# A minibinder for an actinomycete SigE family sigma factor

The binder covers a largely helical surface of a SigE family RNA polymerase sigma factor from Actinomycetes, where aromatic and aliphatic side chains lie among charged residues and loops. Nothing here was tested at the bench: structures and binding effects alike are model predictions.

Target sequence: MQDRDTEFGEFLESRAVVMRRTAYLLCGGDWHRAEDLVQTTLTKIYVAWSRIRRDGSVDAYSHKIMVRAAIDESRRAYRRREAVVGDVPELETRPGAGVEDAVDVRRALAQLPAGQRAVVVLRYWEDLSVAETAAALGKSEGTIKSQSAKGLASMRRLLSPSSGDRTEAGEP

Starting binder, 64 residues: PNYLFMFLKEMAELDPSAKSIKFVFAIMSPESLEKLLKGLTEEQIAQFTPEQQKAIRERKELVQ

The two are predicted to dock like this:
Amino acid sequence: MQDRDTEFGEFLESRAVVMRRTAYLLCGGDWHRAEDLVQTTLTKIYVAWSRIRRDGSVDAYSHKIMVRAAIDESRRAYRRREAVVGDVPELETRPGAGVEDAVDVRRALAQLPAGQRAVVVLRYWEDLSVAETAAALGKSEGTIKSQSAKGLASMRRLLSPSSGDRTEAGEP
Amino acid sequence: PNYLFMFLKEMAELDPSAKSIKFVFAIMSPESLEKLLKGLTEEQIAQFTPEQQKAIRERKELVQ
């Protein structure tokens, strides 16, 4: 019989790397926020481990916790920006952390509203169904379909070739 | 340089499984995806992990 800490340790080994990558996308390409999000998520899973194991899927619970926390943090950041008109706090950019290797992805994801970003990530990164995504977010399936369509349209536009893409209006 | 290929490669580096490749396929417009897949050379495909290569080749068959 394995104890709780052993079971959780095995879960962590199997899922932590994937969770960090999902958190990265949910946070719009910000690794620092993603690390904080993973820590919060894992802490909540650990605290509730026995209940989660009894009640069903640990993966579904982890998605719910992680996405909710990401949306709540985005809402806090948005409200801070509204309260302060000079909205960009001048951040100390870390020396040696100037590698922006996923810039196009980071820029595209970061431009989506947090709810649309969450839906796009759950639907297409985590490969959840509309129903599973609705359950994780506490929304109707209609809302998920609408947010998916909006999020995909935005991503597809943002990831298109340069502005010269439509150099001539020759298409019928 | 091939903008669409560089995007695919950058996403592929996030996760070495087919997951990153499938995500790109879902979020690209059908037109851009077809252009990307038809333009991939074997040298370009070889830069991906075996799991990623399988996902790319499977999808490439659907557009050819």

Substitutions are always in the binder, and the contact partners named are the target's. Each trial is compared with the baseline, the best design so far.

## Trial 1

Asparagine goes in place of Tyr3, tryptophan in place of Asp15 and valine in place of Ala26. Tyr3 touches target Pro161, Asp15 forms a salt bridge with Arg21, and Ala26 meets Tyr124.

The combination is computed to be strongly unfavorable. Asn3 shifts to Glu100, Trp15 reaches Val18 and Val26 adds Leu152. Losing the salt bridge may outweigh these contacts, though no substitution is isolated.

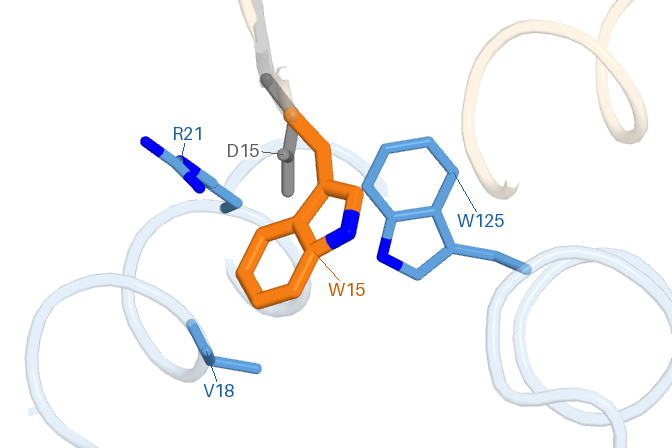
Tryptophan in place of Asp15 near target Val18, Arg21 and Trp125, with the old side chain gray, the new orange and the target blue. Here and below, any dashes link polar atoms that lie close in one sampled model; the text counts only contacts that most of the models share.

## Trial 2

Helix 1 takes leucine in place of Phe7, which touches target Asp104, Val105 and Leu159, and arginine in place of Leu14, which lies against Arg21, Tyr24, Leu25, Trp31 and Trp125.

The pair is predicted to stabilize the complex and becomes the baseline. Leu7 keeps Asp104 and Leu159, while Arg14 leaves the hydrophobic patch for the like-charged Arg106. These contacts do not readily explain the gain.

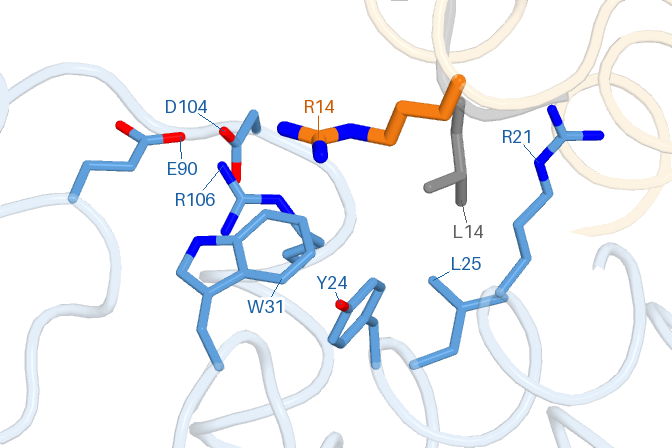
Arginine in place of Leu14, with target Arg21, Tyr24, Leu25, Trp31 and Arg106.

## Trial 3

This trial puts aspartate in place of Ser29, leucine in place of Ser32 and lysine in place of Leu62. Ser29 touches target Arg156, Ser32 grazes Ser160 and Pro161, and Leu62 has no lasting contact.

The result is computed to be favorable, and all three carry forward. Asp29 may complement Arg156's charge, Leu32 brushes Leu159, and Lys62 stays clear. Binder Glu10 also gains hydrogen bonds to the backbone of Val105 and Arg106. Credit cannot be divided.

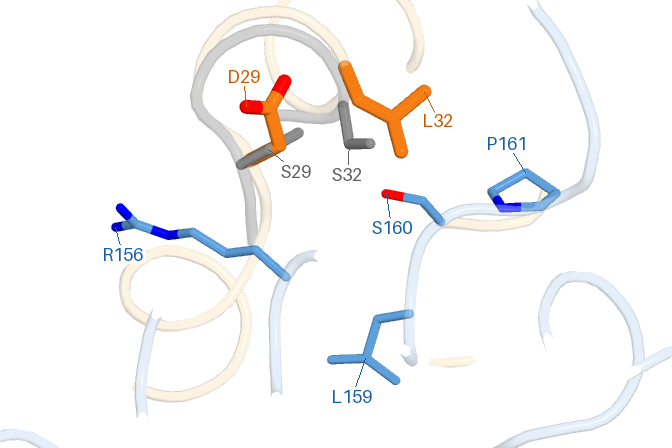
Leucine in place of Ser32 and aspartate in place of Ser29, with target Arg156, Leu159, Ser160 and Pro161.

## Trial 4

Isoleucine goes in place of Glu10, which hydrogen-bonds to the target backbone, and leucine in place of Phe23, which rests against Leu109, Val120, Tyr124 and Trp125.

Together they are predicted to destabilize the complex severely, and no reliable binding position emerges. Lost hydrogen bonds and a lost ring are both plausible causes.

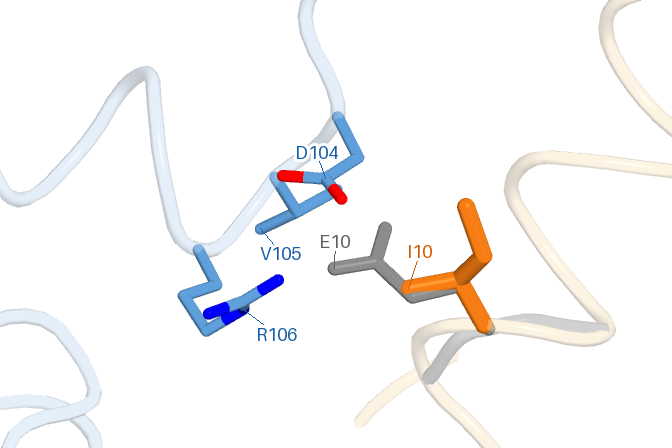
Isoleucine in place of Glu10, overlaid on the earlier pose, with target Asp104, Val105 and Arg106.

## Trial 5

Leucine in place of Phe23, at the same hydrophobic patch, now accompanies serine in place of Asp15, the partner of target Arg21.

This is computed to be highly unfavorable, again with the binder's placement uncertain. The shared Leu23 is a suspect, but serine also gives up the charge pairing.

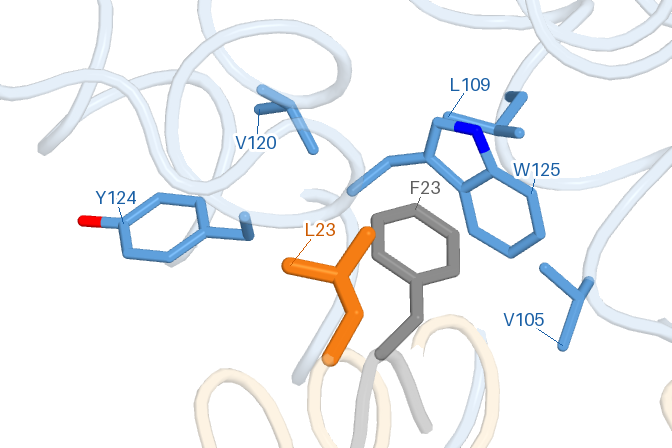
Leucine in place of Phe23, overlaid on the earlier pose, with target Leu109, Val120, Tyr124 and Trp125.

## Trial 6

The substitutions are isoleucine in place of Leu7, tyrosine in place of Ser20 and valine in place of Ile27. Leu7 touches target Leu159, Ser20 skims Trp125, and Ile27 meets Val105, Leu152, Met155 and Leu159.

The set is predicted to destabilize the complex. Tyr20 settles against Trp125, but Ile7 and Val27 both lose Leu159, and Val27 loses Val105 too. Poorer hydrophobic filling may be responsible.

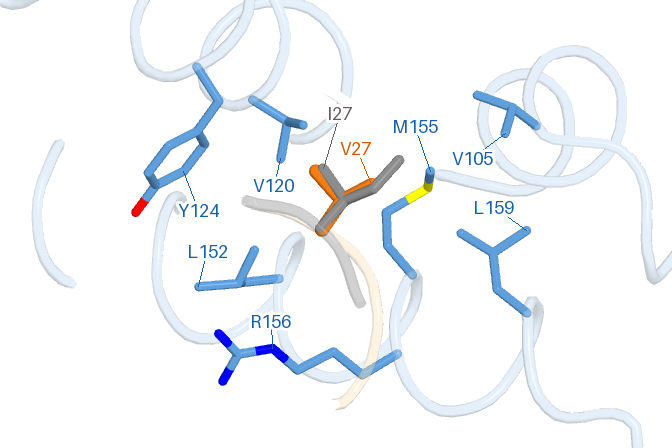
Valine in place of Ile27, with target Val105, Leu152, Met155 and Leu159.

## Trial 7

Leucine returns in place of Arg14, whose side chain now touches and hydrogen-bonds to target Tyr24.

The reversal is computed to be favorable and becomes the baseline. Leu14 regains its seat among Arg21, Tyr24, Leu25, Trp31 and Trp125, a largely nonpolar patch that probably suits it better than a charge. This suggests, without isolating it, that Leu7 drove the gain in trial 2.

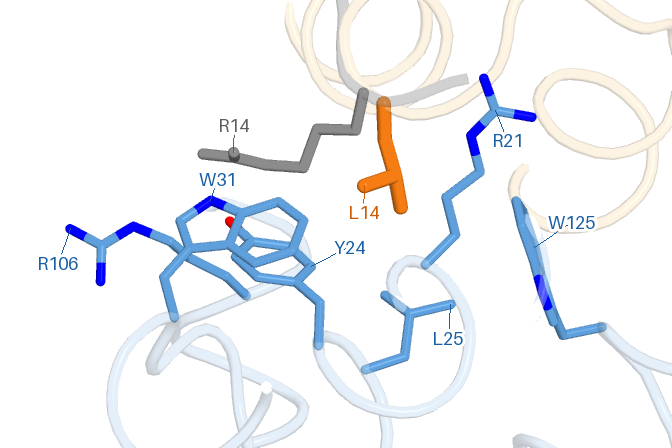
Leucine in place of Arg14, with target Arg21, Tyr24, Leu25, Trp31 and Trp125.

## Trial 8

Serine goes in place of Tyr3 and alanine in place of Pro16. Tyr3 hydrogen-bonds to the backbone of target Val103 and lies along Leu159, Ser160 and Pro161; Pro16 brushes Arg21.

The computed effect is about neutral, so the baseline stands. Ser3 only grazes Pro161 and Ala16 makes no lasting contact, suggesting that tyrosine's interactions are dispensable here.

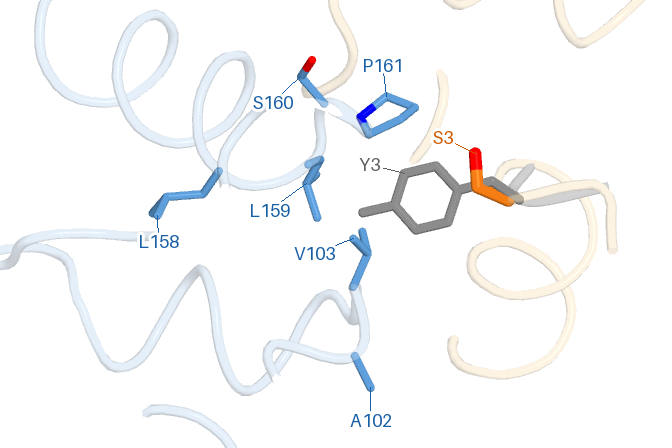
Serine in place of Tyr3, with target Val103, Leu159, Ser160 and Pro161.

## Trial 9

Here glutamate is in place of Tyr3, valine in place of Glu10 and leucine in place of Ala26. Tyr3 and Glu10 hydrogen-bond to the target's Val103–Arg106 stretch, and Ala26 touches Tyr124.

The three are computed to be unfavorable. Glu3 retains Pro161, Leu26 keeps alanine's contacts, and Val10 touches only Arg106. Since Tyr3 proved replaceable, Glu10's lost hydrogen bonds are a plausible cause.

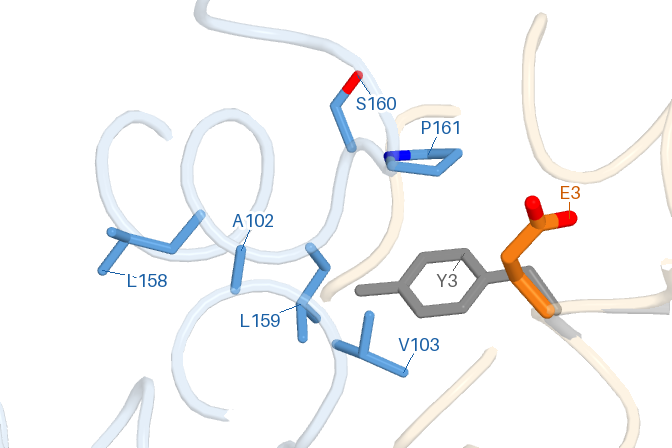
Glutamate in place of Tyr3, with target Val103, Leu159, Ser160 and Pro161.

## Trial 10

Leucine goes in place of Met6, which touches target Ala102 from helix 1.

Predicted stability is essentially unchanged, and methionine stays. Leu6 has no persistent partner, so the Ala102 contact appears to add little.

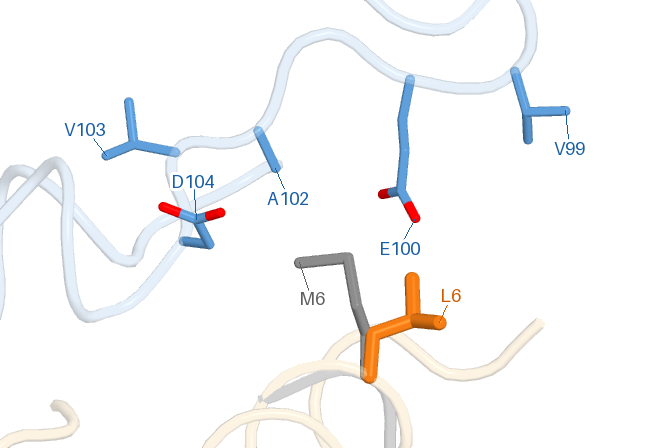
Leucine in place of Met6, with target Ala102, Val103 and Asp104.

## Trial 11

Tryptophan goes in place of both Ser20 and Asp29, and glutamine in place of Pro30. Ser20 lightly touches target Trp125, while Asp29 grazes Arg156 and Pro30 rests against it.

The outcome is computed to be strongly unfavorable, with no dependable docked arrangement. The large rings may crowd the interface, or losing proline may alter the start of helix 3.

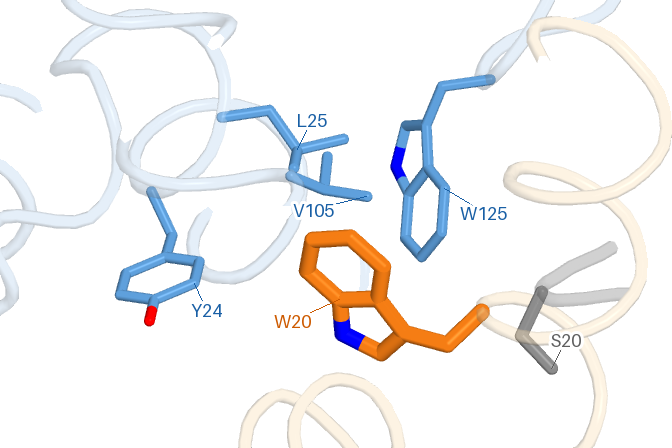
Tryptophan in place of Ser20, with target Tyr24, Leu25, Val105 and Trp125.

## Trial 12

Methionine goes in place of Pro16, a loop residue in slight contact with target Arg21.

No appreciable change is predicted, and proline stays. Like alanine before it, Met16 finds no regular partner, consistent with a peripheral position.

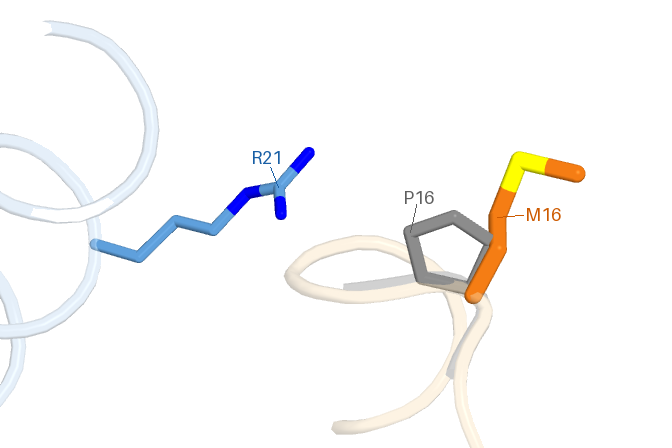
Methionine in place of Pro16, with target Arg21.

## Trial 13

This variant has methionine in place of Glu10, leucine in place of Pro16 and asparagine in place of Asp29. Glu10 bonds to the backbone of target Val105 and Arg106; Pro16 and Asp29 skim Arg21 and Arg156, respectively.

Destabilization of the complex is predicted. Met10 touches only Asp104, Leu16 stays clear, and Asn29 still skims Arg156. Binder Leu7 loses Leu159, and Met11 loses Leu25. The missing hydrogen bonds may let helix 1 shift, though Asp29's charge is also gone.

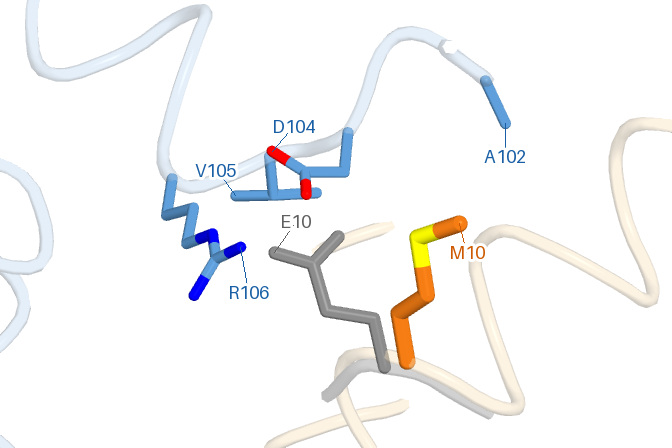
Methionine in place of Glu10, with target Asp104, Val105 and Arg106.

## Trial 14

Leucine in place of Phe23 is now tried alone. The ring touches target Val120, Tyr124 and Trp125.

This single substitution is predicted to destabilize the complex greatly. Leu23 keeps both aromatic partners but loses Val120, and binder Glu10 loses its hydrogen bond to Val105. Leucine probably underfills the site, which could suffice to explain trials 4 and 5.

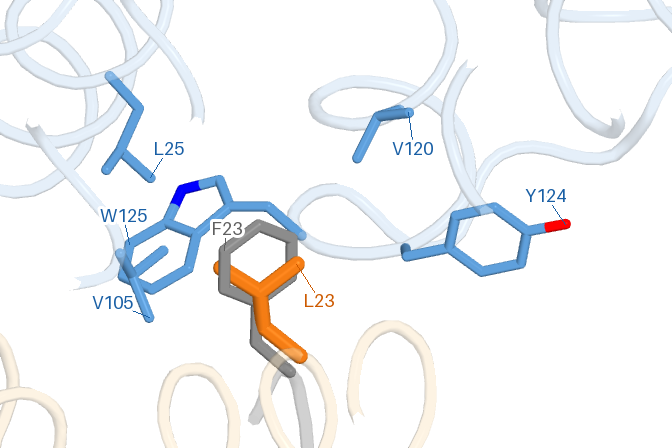
Leucine in place of Phe23, with target Val120, Tyr124 and Trp125.

## Trial 15

Tryptophan goes in place of Asp15, which pairs with target Arg21, and tyrosine in place of Ile27, which meets Val105, Met155 and Leu159.

The pair is computed to be very unfavorable, and the binder cannot be placed with confidence. A broken salt bridge, crowding at position 27, or both could be responsible.

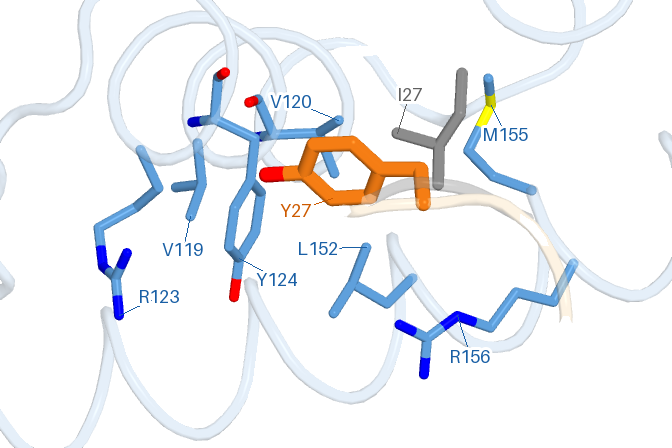
Tyrosine in place of Ile27, overlaid on the earlier pose, with target Val120, Tyr124, Leu152 and Met155.

## Trial 16

The binder takes phenylalanine in place of Pro1, valine in place of Leu7 and tyrosine in place of Phe23. Pro1 has no stable contact; Leu7 touches target Asp104, Val105 and Leu159, and Phe23 touches Val120, Tyr124 and Trp125.

A large destabilization is predicted. Phe1 stays clear, Val7 merely brushes Val105, and Tyr23 keeps the ring's partners. Valine's short reach or a hydroxyl in nonpolar surroundings may be costly.

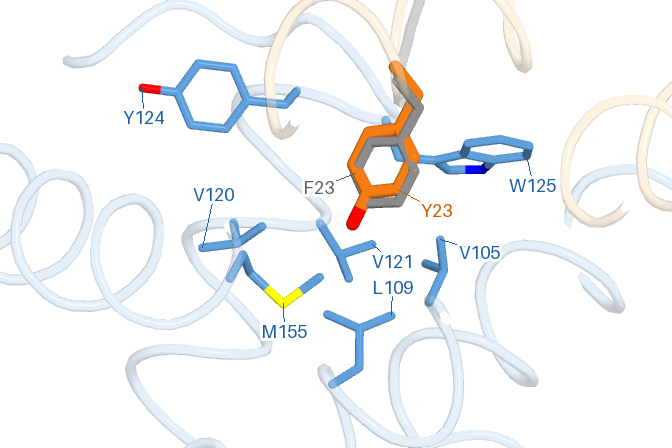
Tyrosine in place of Phe23, with target Val120, Tyr124 and Trp125.

## Trial 17

Proline goes in place of Tyr3, serine in place of Leu32 and glutamate in place of Lys35. Tyr3 contacts target Val103 and Leu159 through Pro161, Leu32 touches Pro161, and Lys35 has no steady partner.

The combination is computed to be unfavorable. Pro3 grazes Val103, Ser32 skims Ser160 and Pro161, and Glu35 stays clear. Binder Glu10 loses its hydrogen bond to Val105. Proline may disturb helix 1, or thinner coverage of Pro161 may matter.

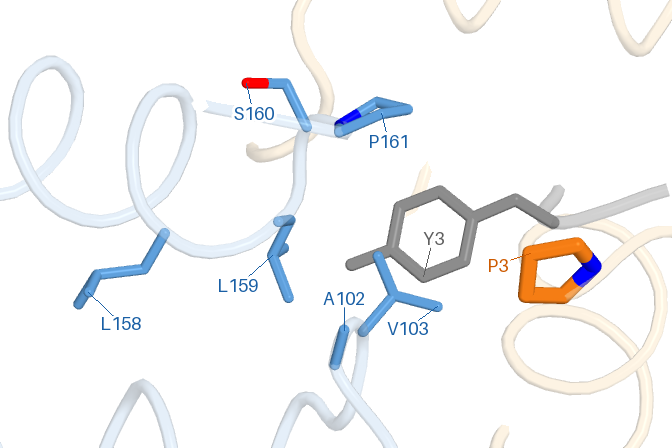
Proline in place of Tyr3, with target Val103, Leu159, Ser160 and Pro161.

## The best design and what the target wants

The best design is the baseline from trial 7, computed to be far more favorable than the start, with a confidently predicted interface. It differs from the start by Leu7, Asp29, Leu32 and Lys62.

Final binder: PNYLFMLLKEMAELDPSAKSIKFVFAIMDPELLEKLLKGLTEEQIAQFTPEQQKAIRERKEKVQ

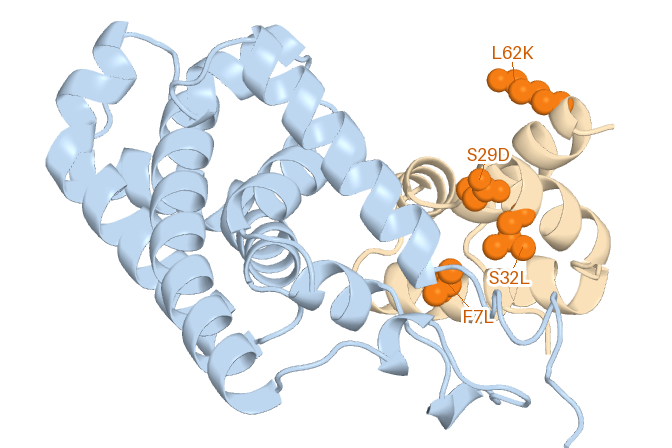
The whole final complex, with the target pale blue, the binder pale orange and side chains that differ from the start as orange spheres.

The predictions favor hydrophobic side chains matched to their sites. Single substitutions support phenylalanine over leucine at binder position 23, against target Val120, Tyr124 and Trp125, and leucine over arginine at 14, among Tyr24, Leu25 and Trp31. Combined substitutions suggest keeping Leu7 and Ile27 against Val105 and Leu159.

With the same caution, they favor Glu10 for its hydrogen bonds to the target backbone, despite nearby Asp104, and Asp15 for its salt bridge with Arg21. Binder Met11 against Trp125, Lys19 paired with Glu126, and the backbones of Ala26 and Met28 bonded to Arg156 also support the modelled interface, though their contributions are not isolated.

Positions 6 and 16 appear tolerant, and 3 accepts serine. The predictions argue against shrinking Phe23 or putting arginine at 14 and, less firmly, against shortening Leu7 or Ile27, removing the carboxylates at 10 and 15, or adding bulky rings at 15, 20, 27 or 29.